Eighteen-free title aside

Variants of a nanobody against arsenate reductase

The target was bacterial arsenate reductase: MSTLTLYHNPRCSKSRQAMALLDDAGVAYQTRLYLKEPLSAAEIKTLIAQLEGPASALVRTKEADYAASGLSPDSNADAIAKALADYPKLLERPLLSDGKSARIGRPPEQILELI

The starting nanobody, numbered sequentially along its chain, was: QVQLVESGGGLVQPGGSLRLSCAASGFSGWRTYILSMGWFRQAPGQGLEAVAAINLIRGTTYYADSVKGRFTISRDNSKNTLYLQMNSLRAEDTAVYYCAASKALKIIPGTGKVYWGQGTLVTVSS

This is the structural model for those sequences.
Amino acid sequence: MSTLTLYHNPRCSKSRQAMALLDDAGVAYQTRLYLKEPLSAAEIKTLIAQLEGPASALVRTKEADYAASGLSPDSNADAIAKALADYPKLLERPLLSDGKSARIGRPPEQILELI
Amino acid sequence: QVQLVESGGGLVQPGGSLRLSCAASGFSGWRTYILSMGWFRQAPGQGLEAVAAINLIRGTTYYADSVKGRFTISRDNSKNTLYLQMNSLRAEDTAVYYCAASKALKIIPGTGKVYWGQGTLVTVSS
Repeated sequence: MSTLTLYHNPRCSKSRQAMALLDDAGVAYQTRLYLKEPLSAAEIKTLIAQLEGPASALVRTKEADYAASGLSPDSNADAIAKALADYPKLLERPLLSDGKSARIGRPPEQILELI
Repeated sequence: QVQLVESGGGLVQPGGSLRLSCAASGFSGWRTYILSMGWFRQAPGQGLEAVAAINLIRGTTYYADSVKGRFTISRDNSKNTLYLQMNSLRAEDTAVYYCAASKALKIIPGTGKVYWGQGTLVTVSS
């Protein structure tokens, strides 16, 4: 059972563009508003395992909460998962998962690799 | 500006071949990101018929039963050009052929998600 989930921030233009791409493609997907329903550390570790690339790619290092999180360039996946659970604003978006693989949409069209 | 320009149509005898080309331009960025391309045709007095299509992500192809084994859709990514090789042409292949491109995985005419060329006439006659 393959379900597309878009981890979405409606205030982010690239996240809105990713949603428009999915709508235009005509594919079914679920939306997770991760700022209203934060991801658990376990959920984030699952996404890290699905990602092609380093766990650090999920972290918005220019976000104000980065300093408060205690993360550094040397932080491992467990530390990243905990920090993203505690500080949801640090999560890079848009992010699409099909349950097996995940893609960051920067540029937004990269998420279309999963459909 | 999104543009599709067809070429290669003409008059050909039954059993002959033609190669249609569709030069695509203006498809850039997220607003015009194209997932599928294809060829449609409209014979005199008939509705629009899907002929062949290609998924631009996975490269999979579709052919109408009436053209399987005779027509081949392909593309050249370096030139942004879609092709239709038409072999063993028959009188019933006479039609205006339209190139189509869609932001959707399937090309569904009339949905507003499809870009069309102006068409190129193919006449198969002895």

All structures and outcomes here were predicted by computer, with no assay behind them.

The first round combined W30Y, A104L and K113Y, which, from what the model said, likely diminished binding greatly. In the starting binder, W30 lay against the target's Q17, A20 and L21 and hydrogen-bonded to Q17. A104 rested on target A25, while K113 touched target D24 and bonded to the backbone of D23. The variant could not be placed reliably, so no single change could be blamed. The starting design remained the baseline.

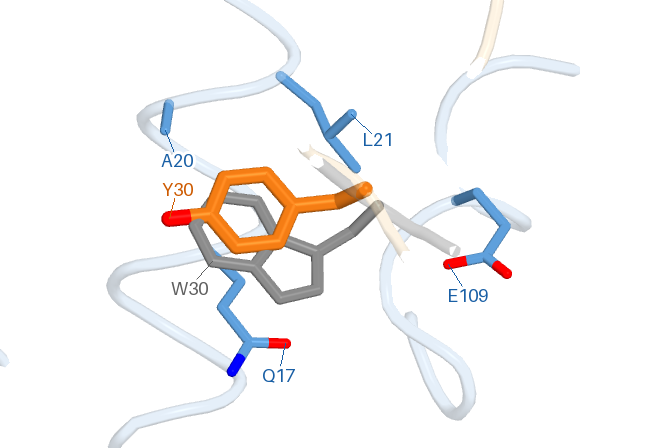
W30Y overlaid on the earlier pose near target Q17, A20, L21 and E109, with the old side chain gray, the new one orange and target residues blue. Here and below, any dashes link polar atoms that lie close in one sampled model; only those that persist from model to model count as bonds in the text.

Scoring T60S in the second round suggested essentially unchanged binding. Neither threonine nor serine at this CDR2 position kept in contact with the target, so the lost methyl group probably mattered little. Elsewhere, binder R58 gained a hydrogen bond to the backbone of target I115, and W30 lost its bond to target Q17. The change was not kept.

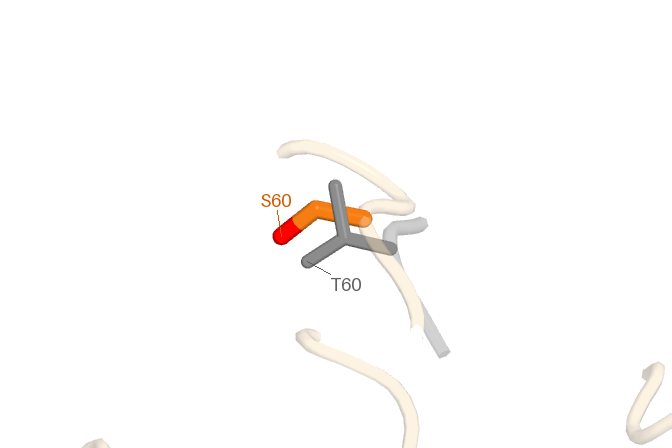
T60S, with no target residue near enough to draw.

The L35I change in round three seemed to help predicted binding. Both side chains sat against target A25, but isoleucine branches closer to the backbone and may have altered how CDR1 and its neighbours settled. Binder I57 now met target L112 and R58 bonded to the backbone of target I115, while W30 lost its hydrogen bond to target Q17. The latter two shifts had also accompanied the neutral T60S, making the added nonpolar contact the likelier explanation. This variant became the baseline.

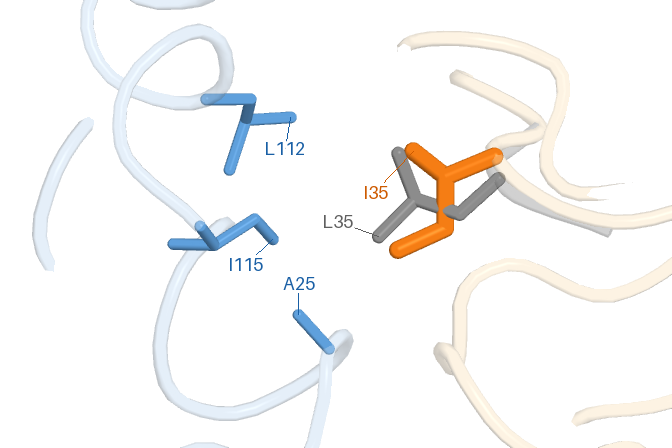
L35I beside target A25, L112 and I115.

Round four's variant, with Y33V, I35G and A104D, was thought to leave the binder far less able to bind, and it had no dependable predicted placement. In the baseline, Y33 covered target E109 and L112, and both I35 and A104 touched target A25. Shrinking two side chains and putting a charge beside a nonpolar one could each have been costly, but their effects were not separable. All three were dropped.

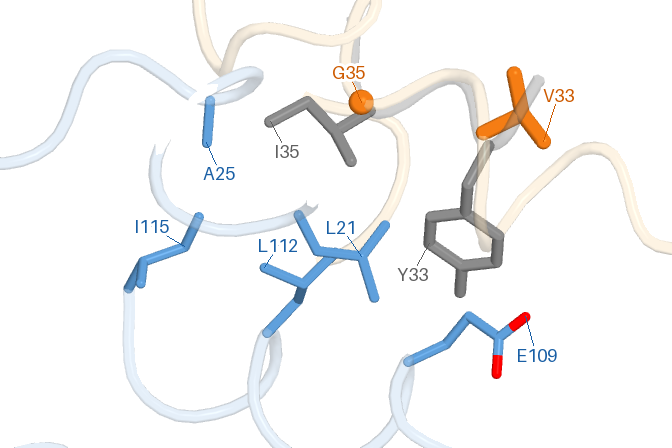
Y33V and I35G overlaid on the earlier pose, with target L21, A25, E109, L112 and I115.

According to the model, N55R, I57H and T111S together likely enhanced binding in round five. Where I57 had touched only target L112, H57 reached E113 as well, plausibly because a flat, polar ring suits the border between a leucine and an acid. Positions 55 and 111 made no lasting contact before or after. Binder I35 also reached target L112, and R58 formed a salt bridge with target D98, although backbone hydrogen bonds linking W30 to target E109 and K113 to target D23 disappeared. No change was tested alone, and all three entered the baseline.

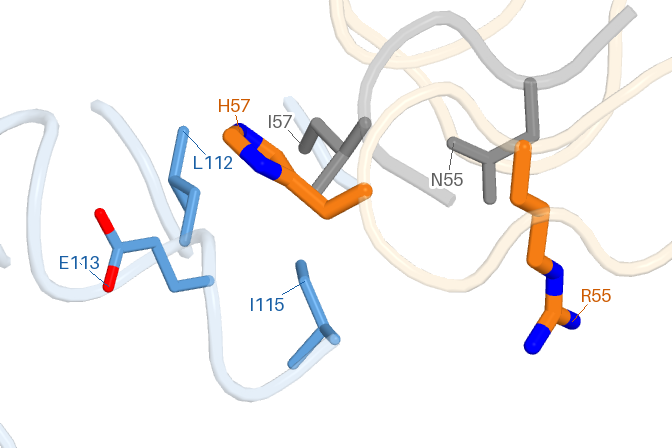
I57H and N55R with target L112, E113 and I115.

Scoring Y33M in round six suggested much poorer binding. The tyrosine had lain across target E109 and L112. Methionine kept E109 but exchanged L112 for L21, and binder K113 lost a hydrogen bond to the backbone of target D24. A flexible chain apparently could not replace a broad aromatic ring on this helical surface, even though it still touched the target. Y33 stayed.

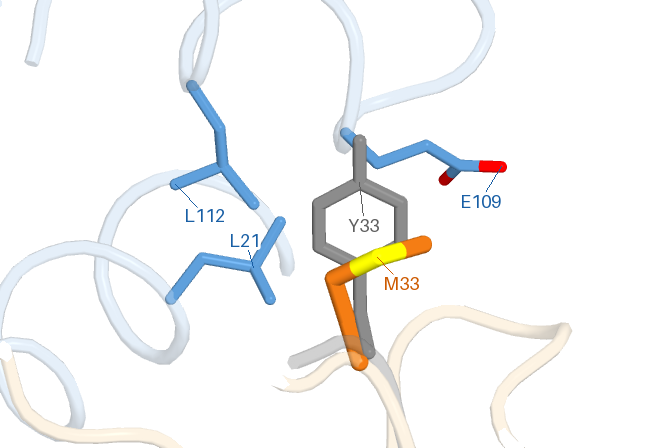
Y33M among target L21, E109 and L112.

In round seven, G29L, Y33R and K103R seemed to hurt predicted binding badly. G29 had only grazed target E109, Y33 had covered target E109 and L112, and K103 had leaned on target D24. Arginine might look a natural partner for those acids, yet no trustworthy complex emerged. Losing the ring at 33 was a plausible cause given Y33M, though the other changes could have contributed. The baseline stood.

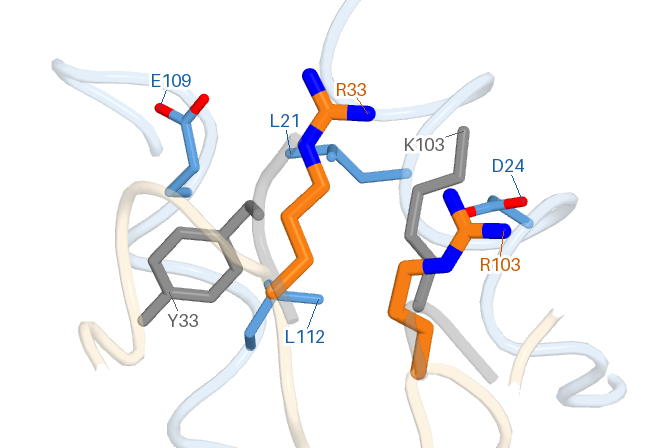
Y33R and K103R with target L21, D24, E109 and L112.

The W30H variant of round eight was predicted to leave the binder much less able to bind. Tryptophan had rested on target Q17 and L21, whereas histidine held no stable contact. Its smaller, more polar ring probably could not span that stretch of helix or cover the leucine. A new contact between binder A104 and target A25 did not compensate, and W30 was retained.

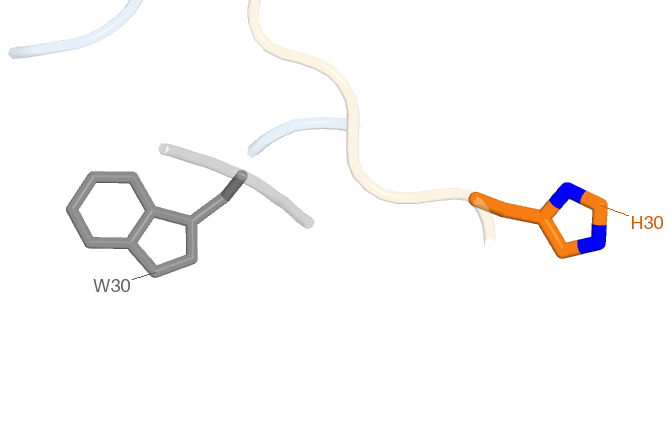
W30H, with the old binder overlaid on the new pose and no target residue in range.

From what the model said, W30S in round nine likely diminished binding sharply. Serine also gave up the contacts with target Q17 and L21, as might be expected of a short polar side chain replacing a large indole. Binder Y33 picked up target L21, but that appeared to be no substitute. The baseline was unchanged.

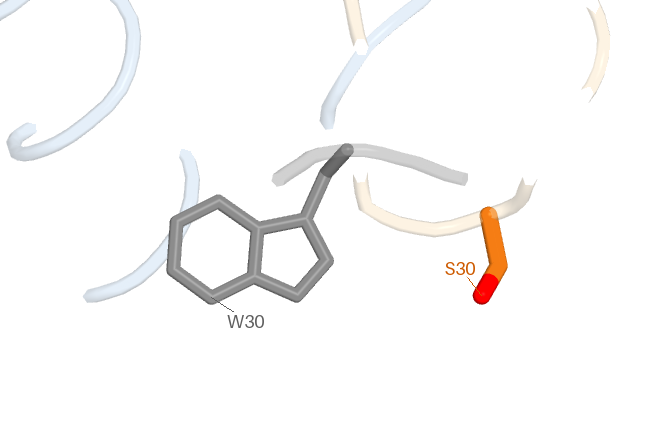
W30S, with the old binder superimposed on the new pose and no target residue close enough to show.

Scoring W30M, K103R and L105F in round ten suggested far poorer binding. Beyond the contacts of W30 with target Q17 and L21 and of K103 with target D24, this set involved L105, which nestled against target V27 and I115 and shared a backbone-to-backbone hydrogen bond with A25. The variant's position was too uncertain to read new contacts. Removing the tryptophan may have been enough, so little could be concluded about the other two changes. None was kept.

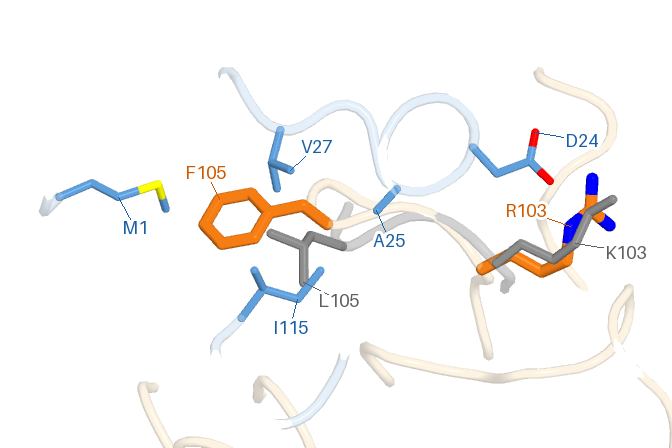
L105F and K103R with target M1, D24, A25, V27 and I115.

Round eleven's W30Y, R55N and H57L seemed to hurt severely in the prediction. They replaced the indole on target Q17 and L21 and the histidine on target L112 and E113, and restored asparagine at 55, where arginine had no steady partner. No reliable binding arrangement was found. Tyrosine at 30 had now appeared in two poor variants, though always alongside other changes. The baseline held.

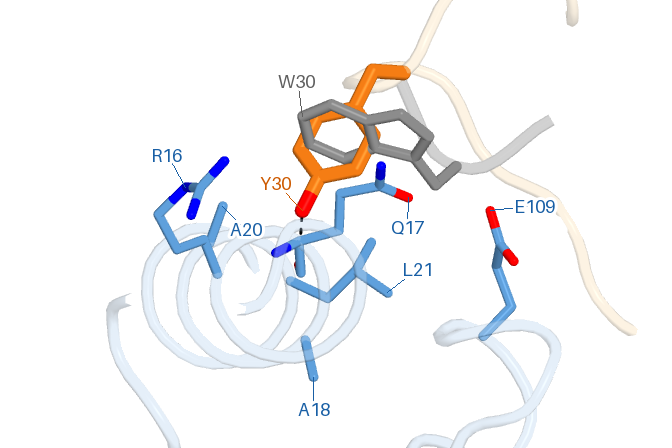
W30Y near target residues including Q17, A20, L21 and E109.

The variant with R55E, H57L and R58Y in round twelve was expected to leave the binder far less able to bind. R58 had paired with target D98, bonded to the backbone of L114 and lain against I115, while H57 had covered target L112 and E113. The variant could not be positioned with confidence. Removing two positive charges and adding a negative one near target D98 and E113 may have been unfavorable, even though R55 had no steady contact itself. The set was discarded.

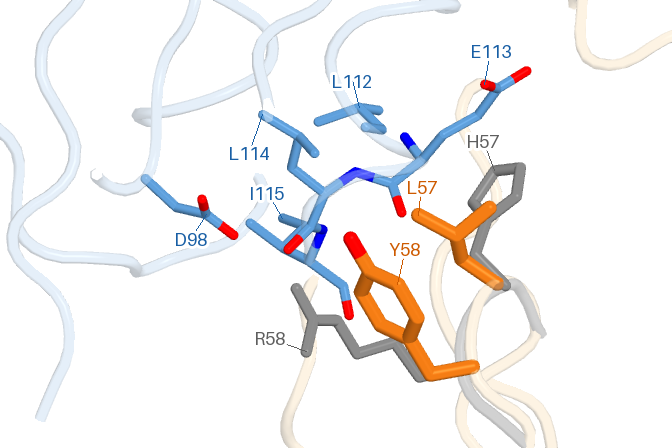
R58Y and H57L overlaid on the earlier pose, with target D98, L112, E113, L114 and I115.

By the model's account, Y33L, A104L and K113R in round thirteen likely weakened binding greatly. Previously Y33 had covered target E109 and L112, A104 had brushed target D24 and A25, and K113 had bonded to the backbone of target D24. The new contacts were too uncertain to interpret. The result fitted a need for the ring at 33 without isolating it, and the baseline stayed.

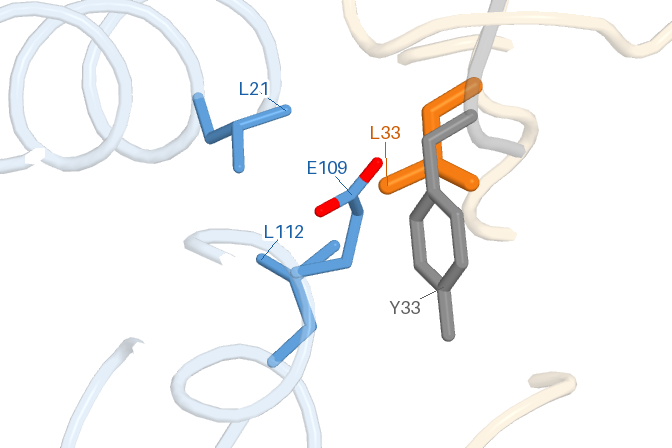
Y33L beside target L21, E109 and L112.

Scoring A104H in round fourteen suggested poorer binding. Alanine had only skimmed target D24 and A25, while histidine pressed against A25 and G26. Despite that fuller contact, binder K113 lost its hydrogen bond to the backbone of target D24. The larger side chain may have nudged CDR3 out of its fit at the end of the target helix. Alanine was kept.

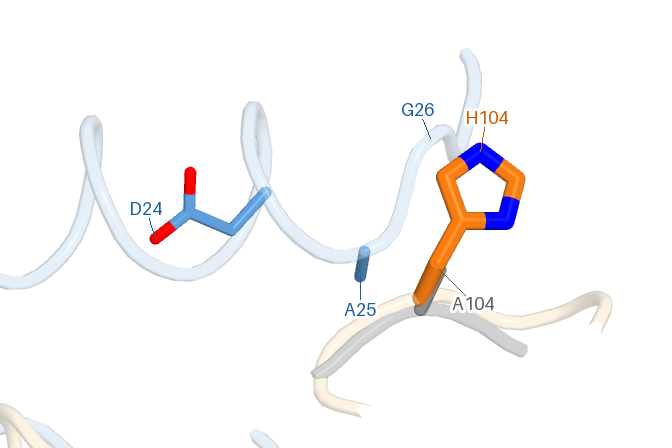
A104H next to target D24, A25 and G26.

The R58M change in round fifteen seemed to hurt modelled binding greatly, leaving no credible placement on the target. Methionine is long and flexible like arginine, but it can neither form the salt bridge to target D98 nor donate a side-chain hydrogen bond to the backbone of target L114. Because this change came alone, it implied that nonpolar contact with target I115 was unlikely to be all that R58 supplied. Arginine remained.

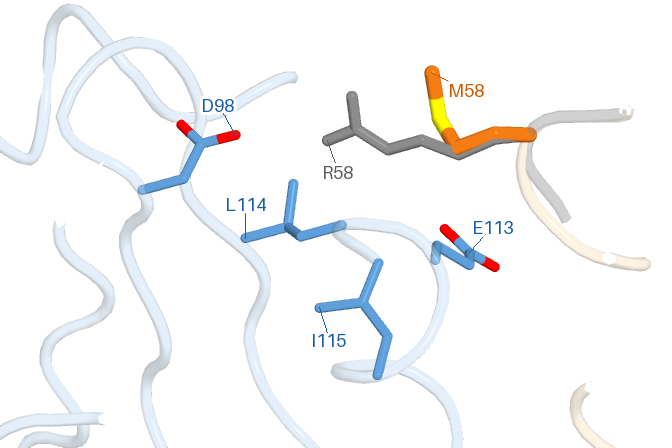
R58M overlaid on the earlier pose, with target D98, E113, L114 and I115.

Round sixteen's L105K variant was predicted to leave the binder less able to bind. The backbone hydrogen bond with target A25 survived, as it needs no particular side chain, but the contacts with target V27 and I115 vanished. A charged lysine presumably suited that hydrophobic patch poorly. Binder R55 gained a bond to the backbone of target I115, while R58 lost its salt bridge with target D98. Leucine stayed.

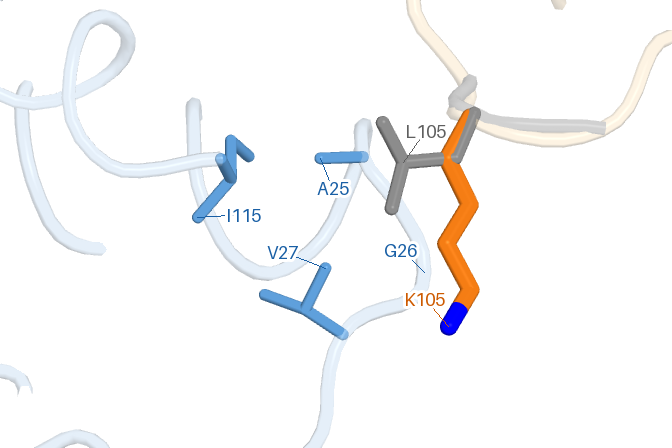
L105K with target A25, G26, V27 and I115.

From what the model said, W30G in round seventeen likely diminished binding by a wide margin. With no side chain, glycine offered nothing to target Q17 and L21, and it may also have loosened CDR1. Binder R58 gained contact with target L114, but the outcome matched those for histidine and serine, pointing again to the missing indole. The change was set aside.

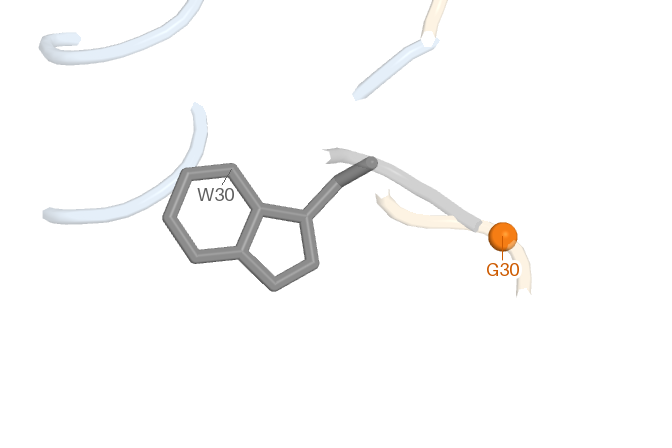
W30G, with the old binder laid over the new pose and no target residue within drawing distance.

Scoring S36A in round eighteen suggested better binding. Neither residue was in steady contact with the target, so direct contacts did not explain the gain. Elsewhere, binder A104 settled against target A25 and K113 against target D24. Removing the hydroxyl may have adjusted the nanobody's own packing and, through it, the seating of CDR3. S36A was carried forward.

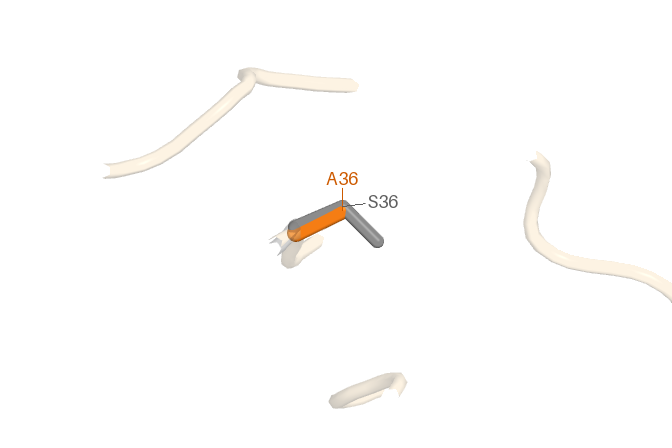
S36A, with no target residue close enough to appear.

The best design overall carried L35I, S36A, N55R, I57H and T111S. It had a confidently modelled interface and was predicted to bind far better than the start.

Its sequence was: QVQLVESGGGLVQPGGSLRLSCAASGFSGWRTYIIAMGWFRQAPGQGLEAVAAIRLHRGTTYYADSVKGRFTISRDNSKNTLYLQMNSLRAEDTAVYYCAASKALKIIPGSGKVYWGQGTLVTVSS

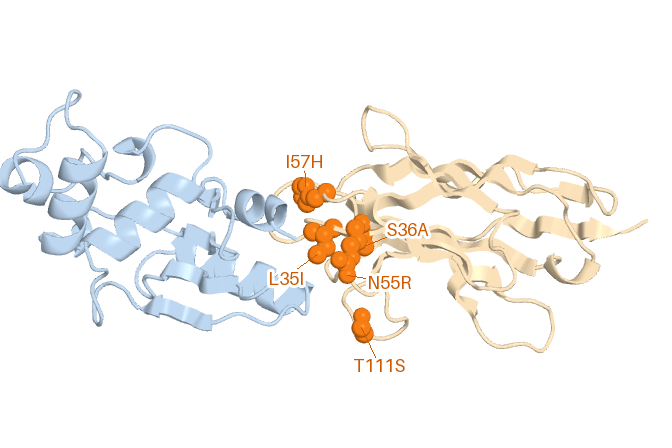
The whole final complex, with the target pale blue, the binder pale orange and side chains that differ from the start as orange spheres.

Against this target, the predictions favored large aromatic side chains in CDR1: tryptophan at 30 on target Q17 and L21, and tyrosine at 33 on target E109 and L112. Every variant that replaced either fared far worse. Beside them, isoleucine was preferred to leucine at 35, where it came to bridge target A25 and L112.

In CDR2, the predictions favored arginine at 58, which bonded to the backbone of target L114. Its salt bridge with target D98 appeared in an earlier baseline but was not among the final contacts. Histidine at 57 fitted over target L112 and E113, though its benefit was never separated from N55R and T111S. In CDR3, the favored pattern was a small residue at 104 against target A25 and a hydrophobic leucine at 105 against target V27. Lysines at 103 and 113 met target D24, the former through a salt bridge, but neither was changed alone. Away from the contacts, alanine was preferred to serine at 36.

The predictions argued against shrinking the rings at 30 and 33, removing the charged, hydrogen-bonding tip at 58, adding bulk at 104, and putting a charge on the nonpolar patch beneath 105.